# Shaping a nanobody loop against a RelE/StbE toxin

The surface covered by this nanobody combines a β-strand, a short loop and an adjoining helical patch. It belongs to a RelE/StbE family addiction module toxin from Pseudomonadota. All structures here are models of the complex, and all binding outcomes are predicted from them rather than measured.

Target: MENKIEWTQKAIRELSKIDRRYHTAIRNKVNQLATFPQVNLDVKHLDGSTYRLRHGDYRIFFQYIEEVPKIIKIQKISRRTSQTYKN

Starting nanobody: EVQLVESGGGVVQPGGSLRLSCAASGFTFSTYRMYWYRQAAGIERELIASISSSGNTYYVDSVKGRFTISRDNSENTMYLQMNSLRAEDTGLYYCAASGFVPVGDLLLRTTYWGQGTLVTVSS

A model of the two together, with the target as the first chain:
């Protein structure tokens, strides 16, 4: 059974602000989380159900919800720490 | 602006009935799968029923036979008819909608949530 991938409104807005030439690559990398945790990806567990996927200069934060169906909720996309905006 | 607004919650005795409504705006309602979730105090939110864009329904076992989900695409409204209510049905009832939104050339799945309507079943 594969995980269902869904995006928060925050993550959608953040993707929309990224140059369009990177959109497909980011979406394709995120879609590989359909088999999470059985993946060969640069993923770090943060806390609780929250994880970070590294893709090039981008860091993709997601929540893994282990229910039926299992859900990967994409919460945030940011660039490398030196370029991460402080909120 | 997307809005999901639940209504119809209230206080009812065991064995009673309530009908919840979820009025939707800001998206193409007819193409989205709709959900009812509930959250009792101190417990994580749980799915209780869903209805697809084509009208196919799902219920968890604890509400099957007592609750009926329906939708009226012409009114952009989903309903939950709750019969034979029990104390364990007490909680905050949320409407949710899942579907695809365009972002550039992509379609991404997202979920919208309402703020909830309170149902209290007490004698």
């Amino acid at each position: 059974m594969e995980n269902k991938i869904e995006w928060t409104q925050k993550a959608i807005r953040e993707l929309s602000k990224i140059d369009r030439r990177y959109h497909t690559a980011i979406r394709n990398k995120v879609n590989q989380l359909a088999t999470f945790p059985q993946v060969n990806l640069d993923v770090k567990h943060l806390d609780g159900s929250t994880y970070r996927l590294r893709h090039g200069d981008y860091r993709i934060f997601f929540q893994y919800i282990e229910e039926v169906p299992k859900i990967i909720k994409i919460q945030k996309i940011s660039r490398r720490t030196s370029q991460t905006y402080k909120n | 602006e997307v809005q999901l607004v639940e209504s119809g919650g209230g206080v009812v005795q065991p064995g009673g009935s309530l009908r919840l409504s979820c009025a939707a705006s800001g998206f193409t309602f007819s193409t989205y799968r709709m959900y009812w979730y509930r959250q009792a105090a101190g417990i994580e939110r749980e799915l209780i029923a869903s209805i697809s864009s084509s009208g196919n329904t799902y219920y968890v076992d604890s509400v099957k036979g007592r609750f009926t989900i329906s939708r009226d695409n012409s009114e952009n409204t989903m309903y939950l008819q709750m019969n034979s209510l029990r104390a364990e049905d007490t909680g905050l009832y949320y409407c949710a909608a899942s579907g695809f939104v365009p972002v550039g050339d992509l379609l991404l799945r997202t979920t919208y949530w309402g703020q909830g309507t309170l149902v209290t079943v007490s004698s």

Numbering is sequential along each chain, with no antibody scheme. The binder starts out using mainly CDR3: V103 and L106 lie against the target's helices, while residues 108–112 follow its strand toward target Q9. Every mutation is in the binder, and each mutant is made from and compared with the working design, the best so far.

## 1. L106→D/T111→G

The predicted effect of L106→D/T111→G is strongly negative. L106 normally rests against target H23 and R27, and T111 hydrogen-bonds to target E6. Aspartate might seem to suit R27, but it sacrifices nonpolar surface, while glycine removes the bonding hydroxyl. The mutant has no reliable pose, so neither explanation can be checked.

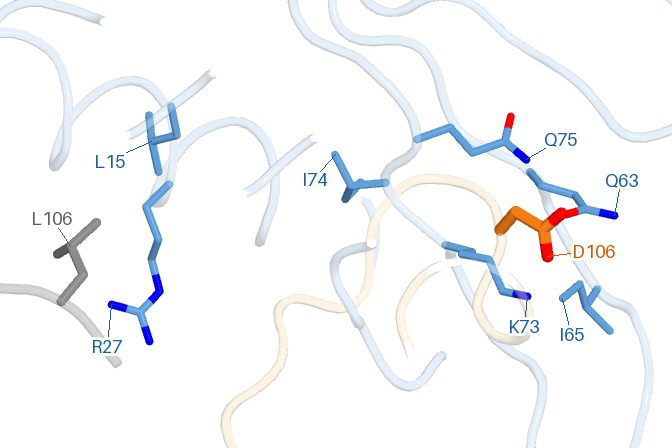
L106→D overlaid on the earlier pose near target L15 and R27, with the old side chain gray, the new one orange and target residues blue. Each close-up shows one of several predicted models, with close polar atoms joined by dashes; some don't hold up in repeat predictions, and the text doesn't count them.

## 2. V103→A/L108→V

V103→A/L108→V is predicted to bind much more weakly and cannot be placed with confidence. In the working design, V103 touches target L15 and S16, and L108 meets target W7. Shortening both probably leaves this largely nonpolar patch underfilled.

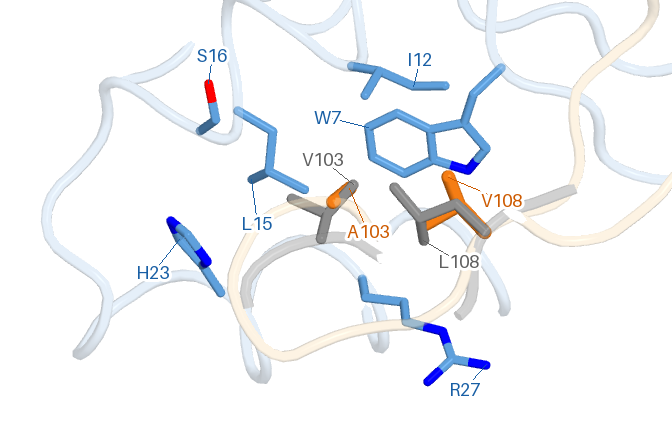
V103→A/L108→V beside target W7, L15 and S16.

## 3. V101→Y/T110→S

With V101→Y/T110→S, the modelled interface deteriorates sharply. V101 only grazes target I12, whereas T110 packs against it and hydrogen-bonds to target Q9 and the W7 backbone. Serine's missing methyl group or tyrosine's bulk could be responsible, but the new contacts are uncertain.

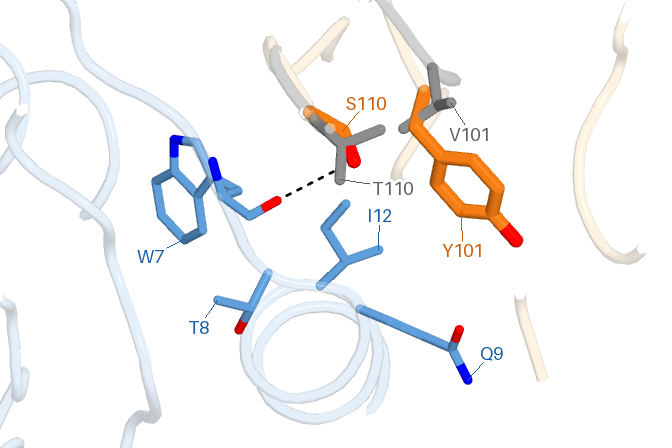
V101→Y/T110→S with target W7, Q9 and I12.

## 4. R109→Y/T110→A

R109→Y/T110→A leaves predicted binding about level, and the working design stays. Tyrosine replaces a like-charge encounter with target K4 by a hydrogen bond, keeping the packing on target K4 and E6 and the backbone bond to target W7. Binder T111 also gains a backbone bond to W7. Alanine loses both hydrogen bonds of T110 and most of its packing, so gains and losses may cancel.

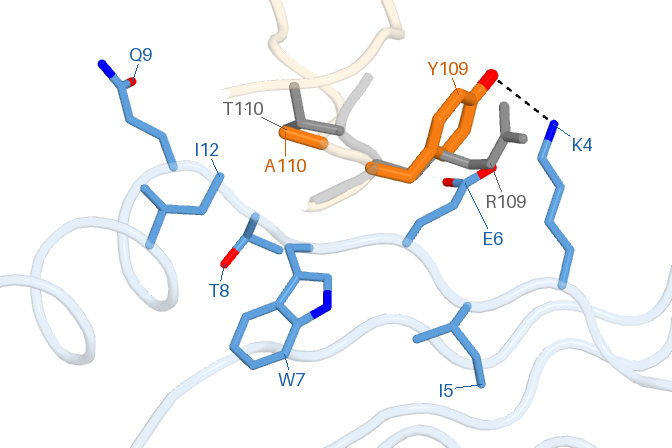
R109→Y/T110→A along target K4, E6, W7 and Q9.

## 5. L106→P/T111→L

L106→P/T111→L has a large negative predicted effect and yields no dependable pose. Proline constrains the backbone where leucine lay against target H23 and R27, and may distort the loop. At 111, leucine cannot reproduce threonine's hydrogen bond to target E6.

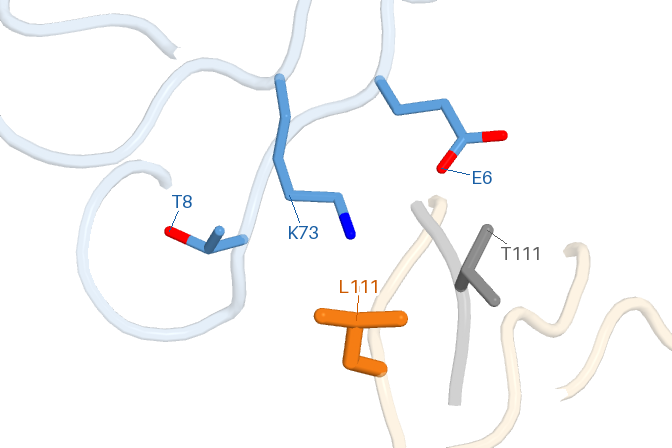
T111→L near target E6 and T8.

## 6. V101→W/V103→L

V101→W/V103→L is predicted to bind much more tightly and becomes the working design. Where valine merely brushed target I12, W101 lies against both Q9 and I12. L103 keeps target L15 and S16 and reaches H23. The larger side chains probably cover the helical patch better, though their contributions cannot be separated.

Neighbouring contacts shift too. Binder L108 gains target I12 and binder Y112 hydrogen-bonds to target Q9, while binder T110 loses both hydrogen bonds and its packing on I12.

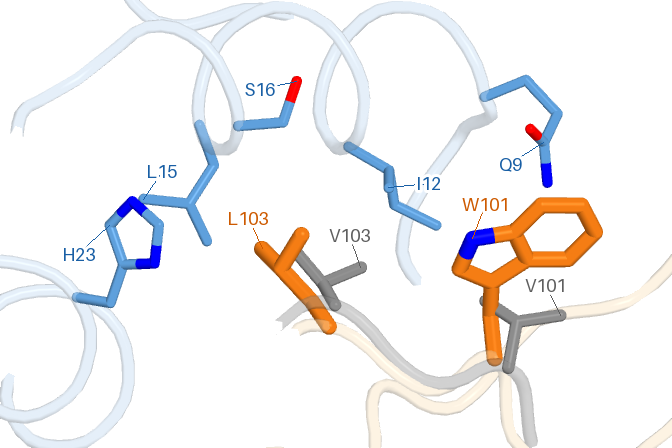
V101→W/V103→L against target Q9, I12, L15, S16 and H23.

## 7. R109→P/Y112→V

The modelled interface deteriorates greatly with R109→P/Y112→V, leaving no trustworthy pose. R109 makes a backbone hydrogen bond with target W7, a pairing that proline, lacking an amide hydrogen, may disrupt. Valine also lacks the ring and hydroxyl that Y112 offers target Q9.

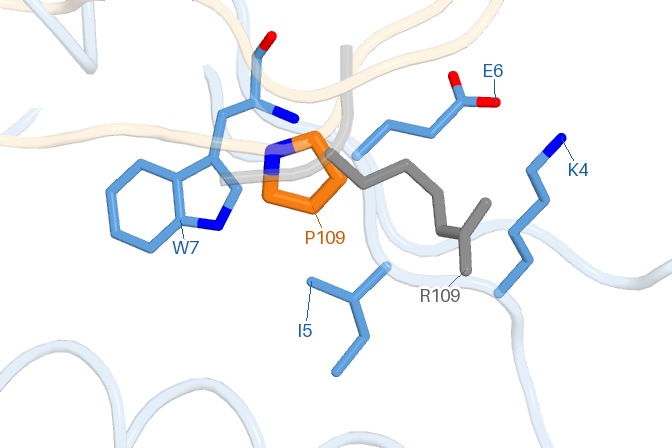
R109→P overlaid on the earlier pose beside target K4, E6 and W7.

## 8. R109→Y/T111→V

For R109→Y/T111→V the predicted effect is positive, and both mutations are carried forward. Y109 preserves the packing on target K4 and E6 and the backbone bond to W7, while removing a positive charge beside K4. V111 trades a hydrogen bond to E6 for packing. Relief of repulsion is a plausible reason, although valine's preference for extended backbones could also help.

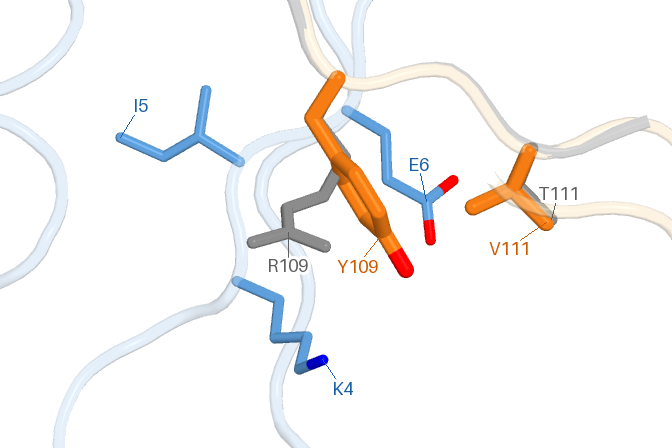
R109→Y/T111→V beside target K4, I5 and E6.

## 9. L106→Y/L108→V

Much weaker binding is predicted for L106→Y/L108→V, whose placement is uncertain. Tyrosine may be too bulky for leucine's place against target H23 and R27, and valine too short to span target W7 and I12.

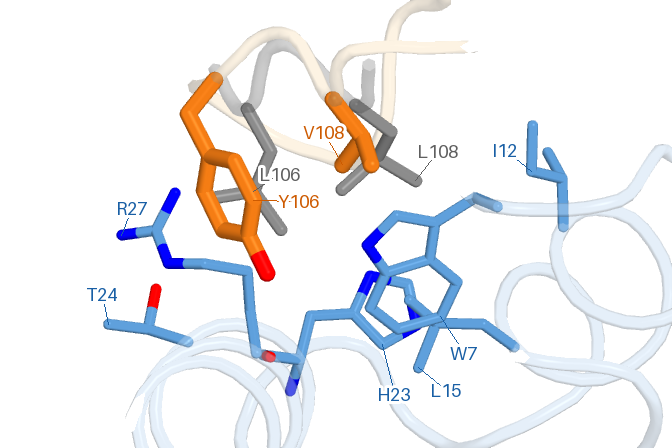
L106→Y/L108→V on the earlier pose, with target W7, I12, H23 and R27.

## 10. L106→Q/Y109→F

L106→Q/Y109→F is predicted to bind far more weakly, with no settled pose. Glutamine brings a polar amide to leucine's contact with target H23 and R27, and phenylalanine removes a hydroxyl near target K4 and E6. That hydroxyl makes no hydrogen bond to the target in the working design, so suspicion falls more on 106.

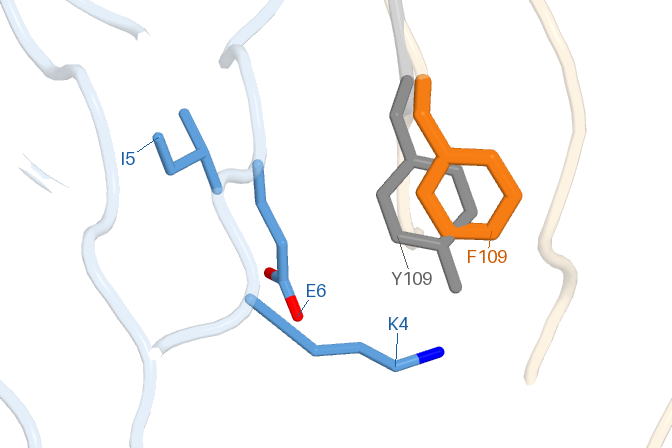
Y109→F superimposed on the earlier pose near target K4 and E6.

## 11. Y109→W/Y112→V

The predicted effect of Y109→W/Y112→V is strongly negative, and the new contacts cannot be assigned. Tryptophan may crowd target K4 and E6 where tyrosine fits, while valine cannot supply the side-chain hydrogen bond to target Q9.

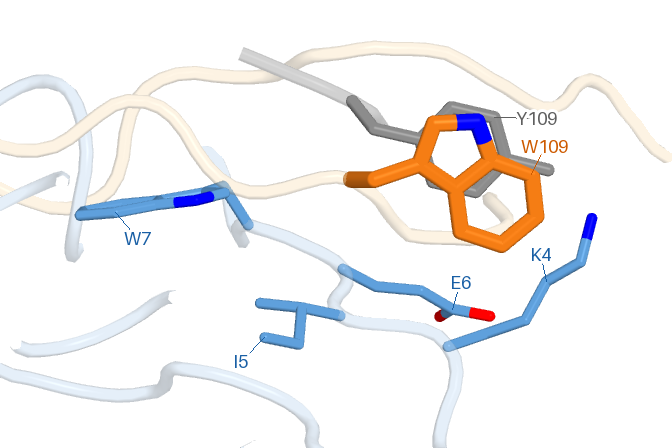
Y109→W on the earlier pose beside target K4, E6 and W7.

## 12. T110→R/V111→T

T110→R/V111→T makes the modelled interface deteriorate severely, and no reliable pose emerges. T110 only skims target W7, Q9 and I12, but light contact need not mean room for a long, charged arginine. The second mutation returns a polar group to valine's contact with target E6.

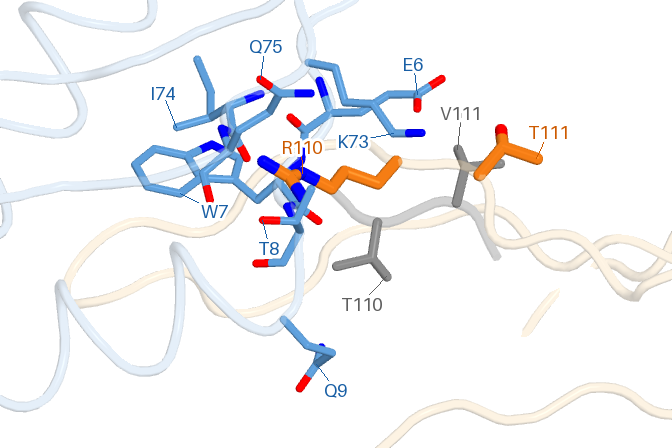
T110→R/V111→T overlaid on the earlier pose near target E6, W7 and Q9.

## 13. L103→V/Y109→R

With L103→V/Y109→R, the nanobody is predicted to bind much more weakly. Its pose is uncertain, but both residues have appeared before: valine did not reach target H23, and arginine put like charge beside target K4. Both drawbacks probably return.

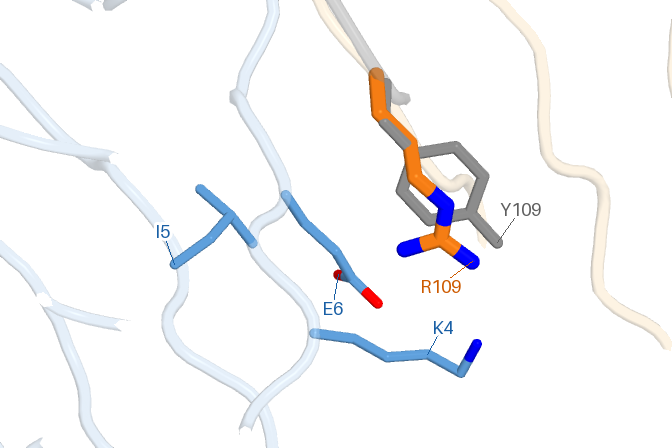
Y109→R near target K4, I5 and E6.

## 14. L103→F/L108→F

L103→F/L108→F has a strongly negative predicted effect. Both rings keep the leucines' contacts, with F103 adding target I12 and F108 adding target L15 and R27, while binder V2 loses target Q9. These contacts do not explain so large a decline. Crowding is possible, since both rings now press on I12 and L15.

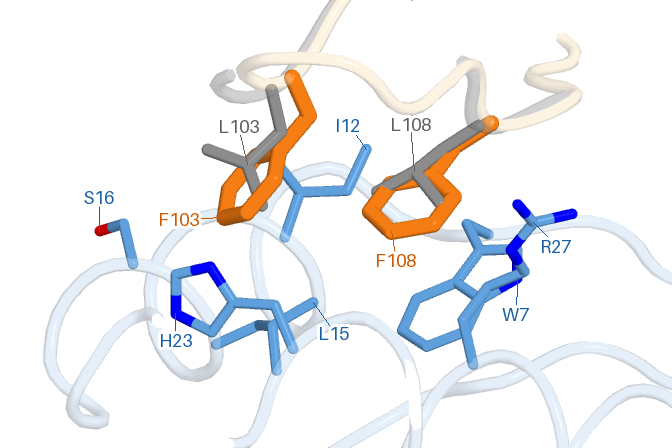
L103→F/L108→F among target W7, I12, L15, H23 and R27.

## 15. L108→V/Y109→N

The modelled interface deteriorates markedly with L108→V/Y109→N, and the binder cannot be confidently placed. Valine has less reach toward target W7 and I12, and asparagine offers target K4 and E6 no ring. Every mutant carrying L108→V fares poorly, though always with a second mutation.

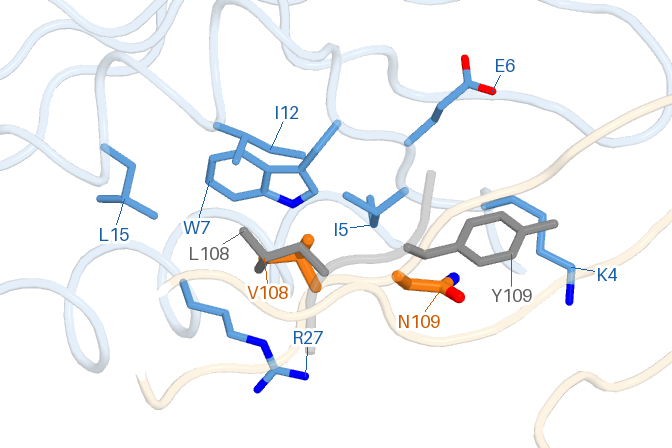
L108→V/Y109→N with target K4, E6, W7 and I12.

## 16. F100→L/Y112→L

With F100→L/Y112→L the modelled interface improves, giving a new working design. L112 still packs against target Q9 but gives up tyrosine's hydrogen bond, and binder V2 loses its Q9 contact. Meanwhile binder T110 regains its hydrogen bonds to target Q9 and the W7 backbone, perhaps because the loop settles differently. Neither residue at 100 touches the target steadily, so any contribution there is probably indirect.

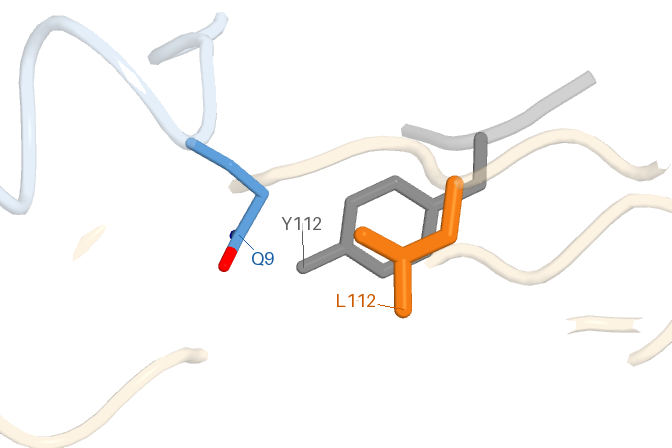
Y112→L beside target Q9.

## 17. L106→G/L112→R

L106→G/L112→R is predicted to bind far more weakly and has no dependable pose. Glycine removes the side chain covering target H23 and R27 and may loosen the loop. Arginine introduces length and charge where leucine meets target Q9.

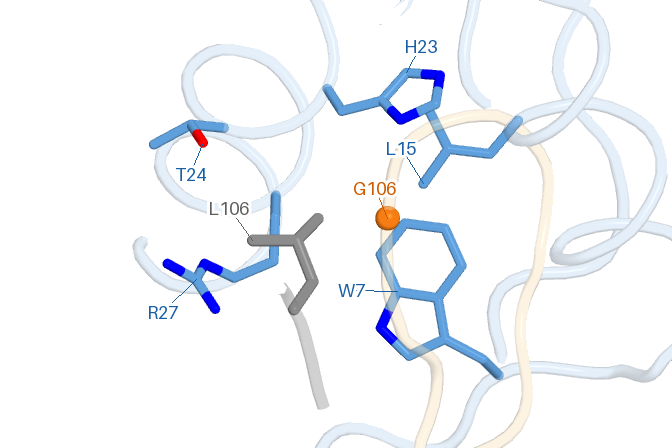
L106→G on the earlier pose near target H23, T24 and R27.

## 18. W101→V/T110→A

A large negative effect is predicted for W101→V/T110→A. Valine keeps target I12 but loses Q9, and alanine forfeits the hydrogen bonds to target Q9 and W7, only grazing W7 and I12. A new contact between binder L106 and target T24 apparently cannot compensate.

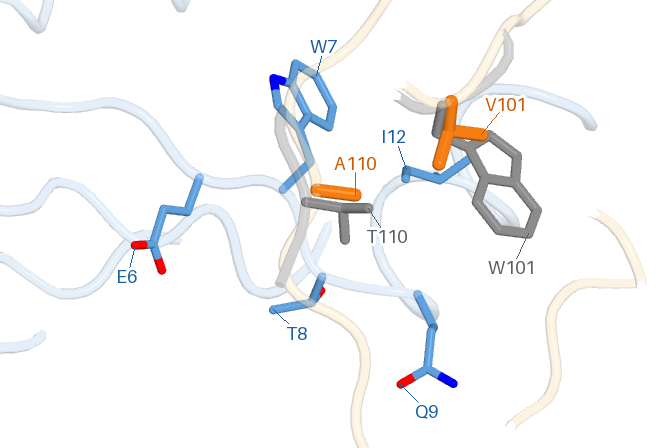
W101→V/T110→A with target W7, Q9 and I12.

## 19. W101→V/V111→T

W101→V/V111→T is predicted to bind more weakly. V101 again retains only target I12, while T111 both packs on and hydrogen-bonds to target E6. A decline despite that extra bond suggests that tryptophan's coverage of target Q9 matters. The loss is milder than in mutant 18, consistent with a useful role for binder T110.

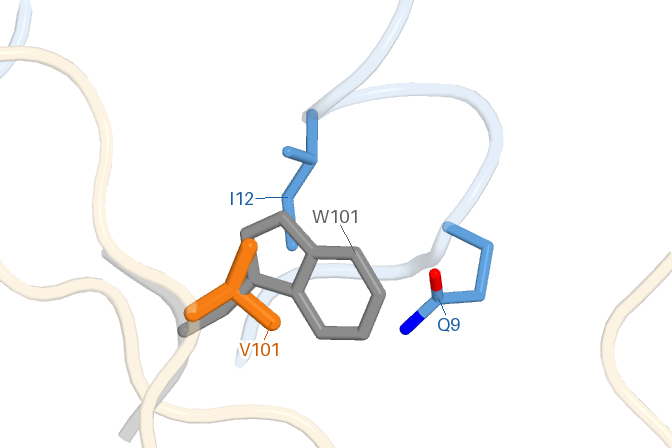
W101→V beside target Q9 and I12.

## What this target wants

The best design is mutant 16, which carries F100→L/V101→W/V103→L/R109→Y/T111→V/Y112→L. It has a confidently modelled interface and is predicted to bind much more tightly than the starting nanobody.

Final nanobody: EVQLVESGGGVVQPGGSLRLSCAASGFTFSTYRMYWYRQAAGIERELIASISSSGNTYYVDSVKGRFTISRDNSENTMYLQMNSLRAEDTGLYYCAASGLWPLGDLLLYTVLWGQGTLVTVSS

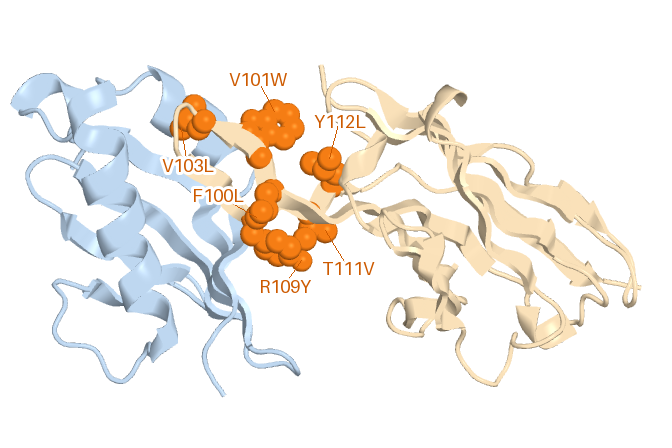
The final complex, with the target pale blue, the binder pale orange and side chains that differ from the start as orange spheres.

On the helical patch, the predictions favor nonpolar CDR3 side chains of well-matched size. Tryptophan at 101 covers target Q9 and I12, and leucine at 103 spans target L15, S16 and H23. Leucines also suit 106 against target H23 and R27, 108 against target W7 and I12, and 112 against target Q9.

Along the strand, they favor an uncharged tyrosine at 109 beside target K4, with its backbone bonded to target W7. Threonine at 110 supplies hydrogen bonds to W7 and Q9, and valine at 111 rests on target E6.

The predictions disfavor replacing L106, shrinking 101, 103 or 108, putting phenylalanine at both 103 and 108, and introducing proline at 109 or arginine at 109, 110 or 112. Because every mutant pairs two mutations, these single-position preferences remain inferences.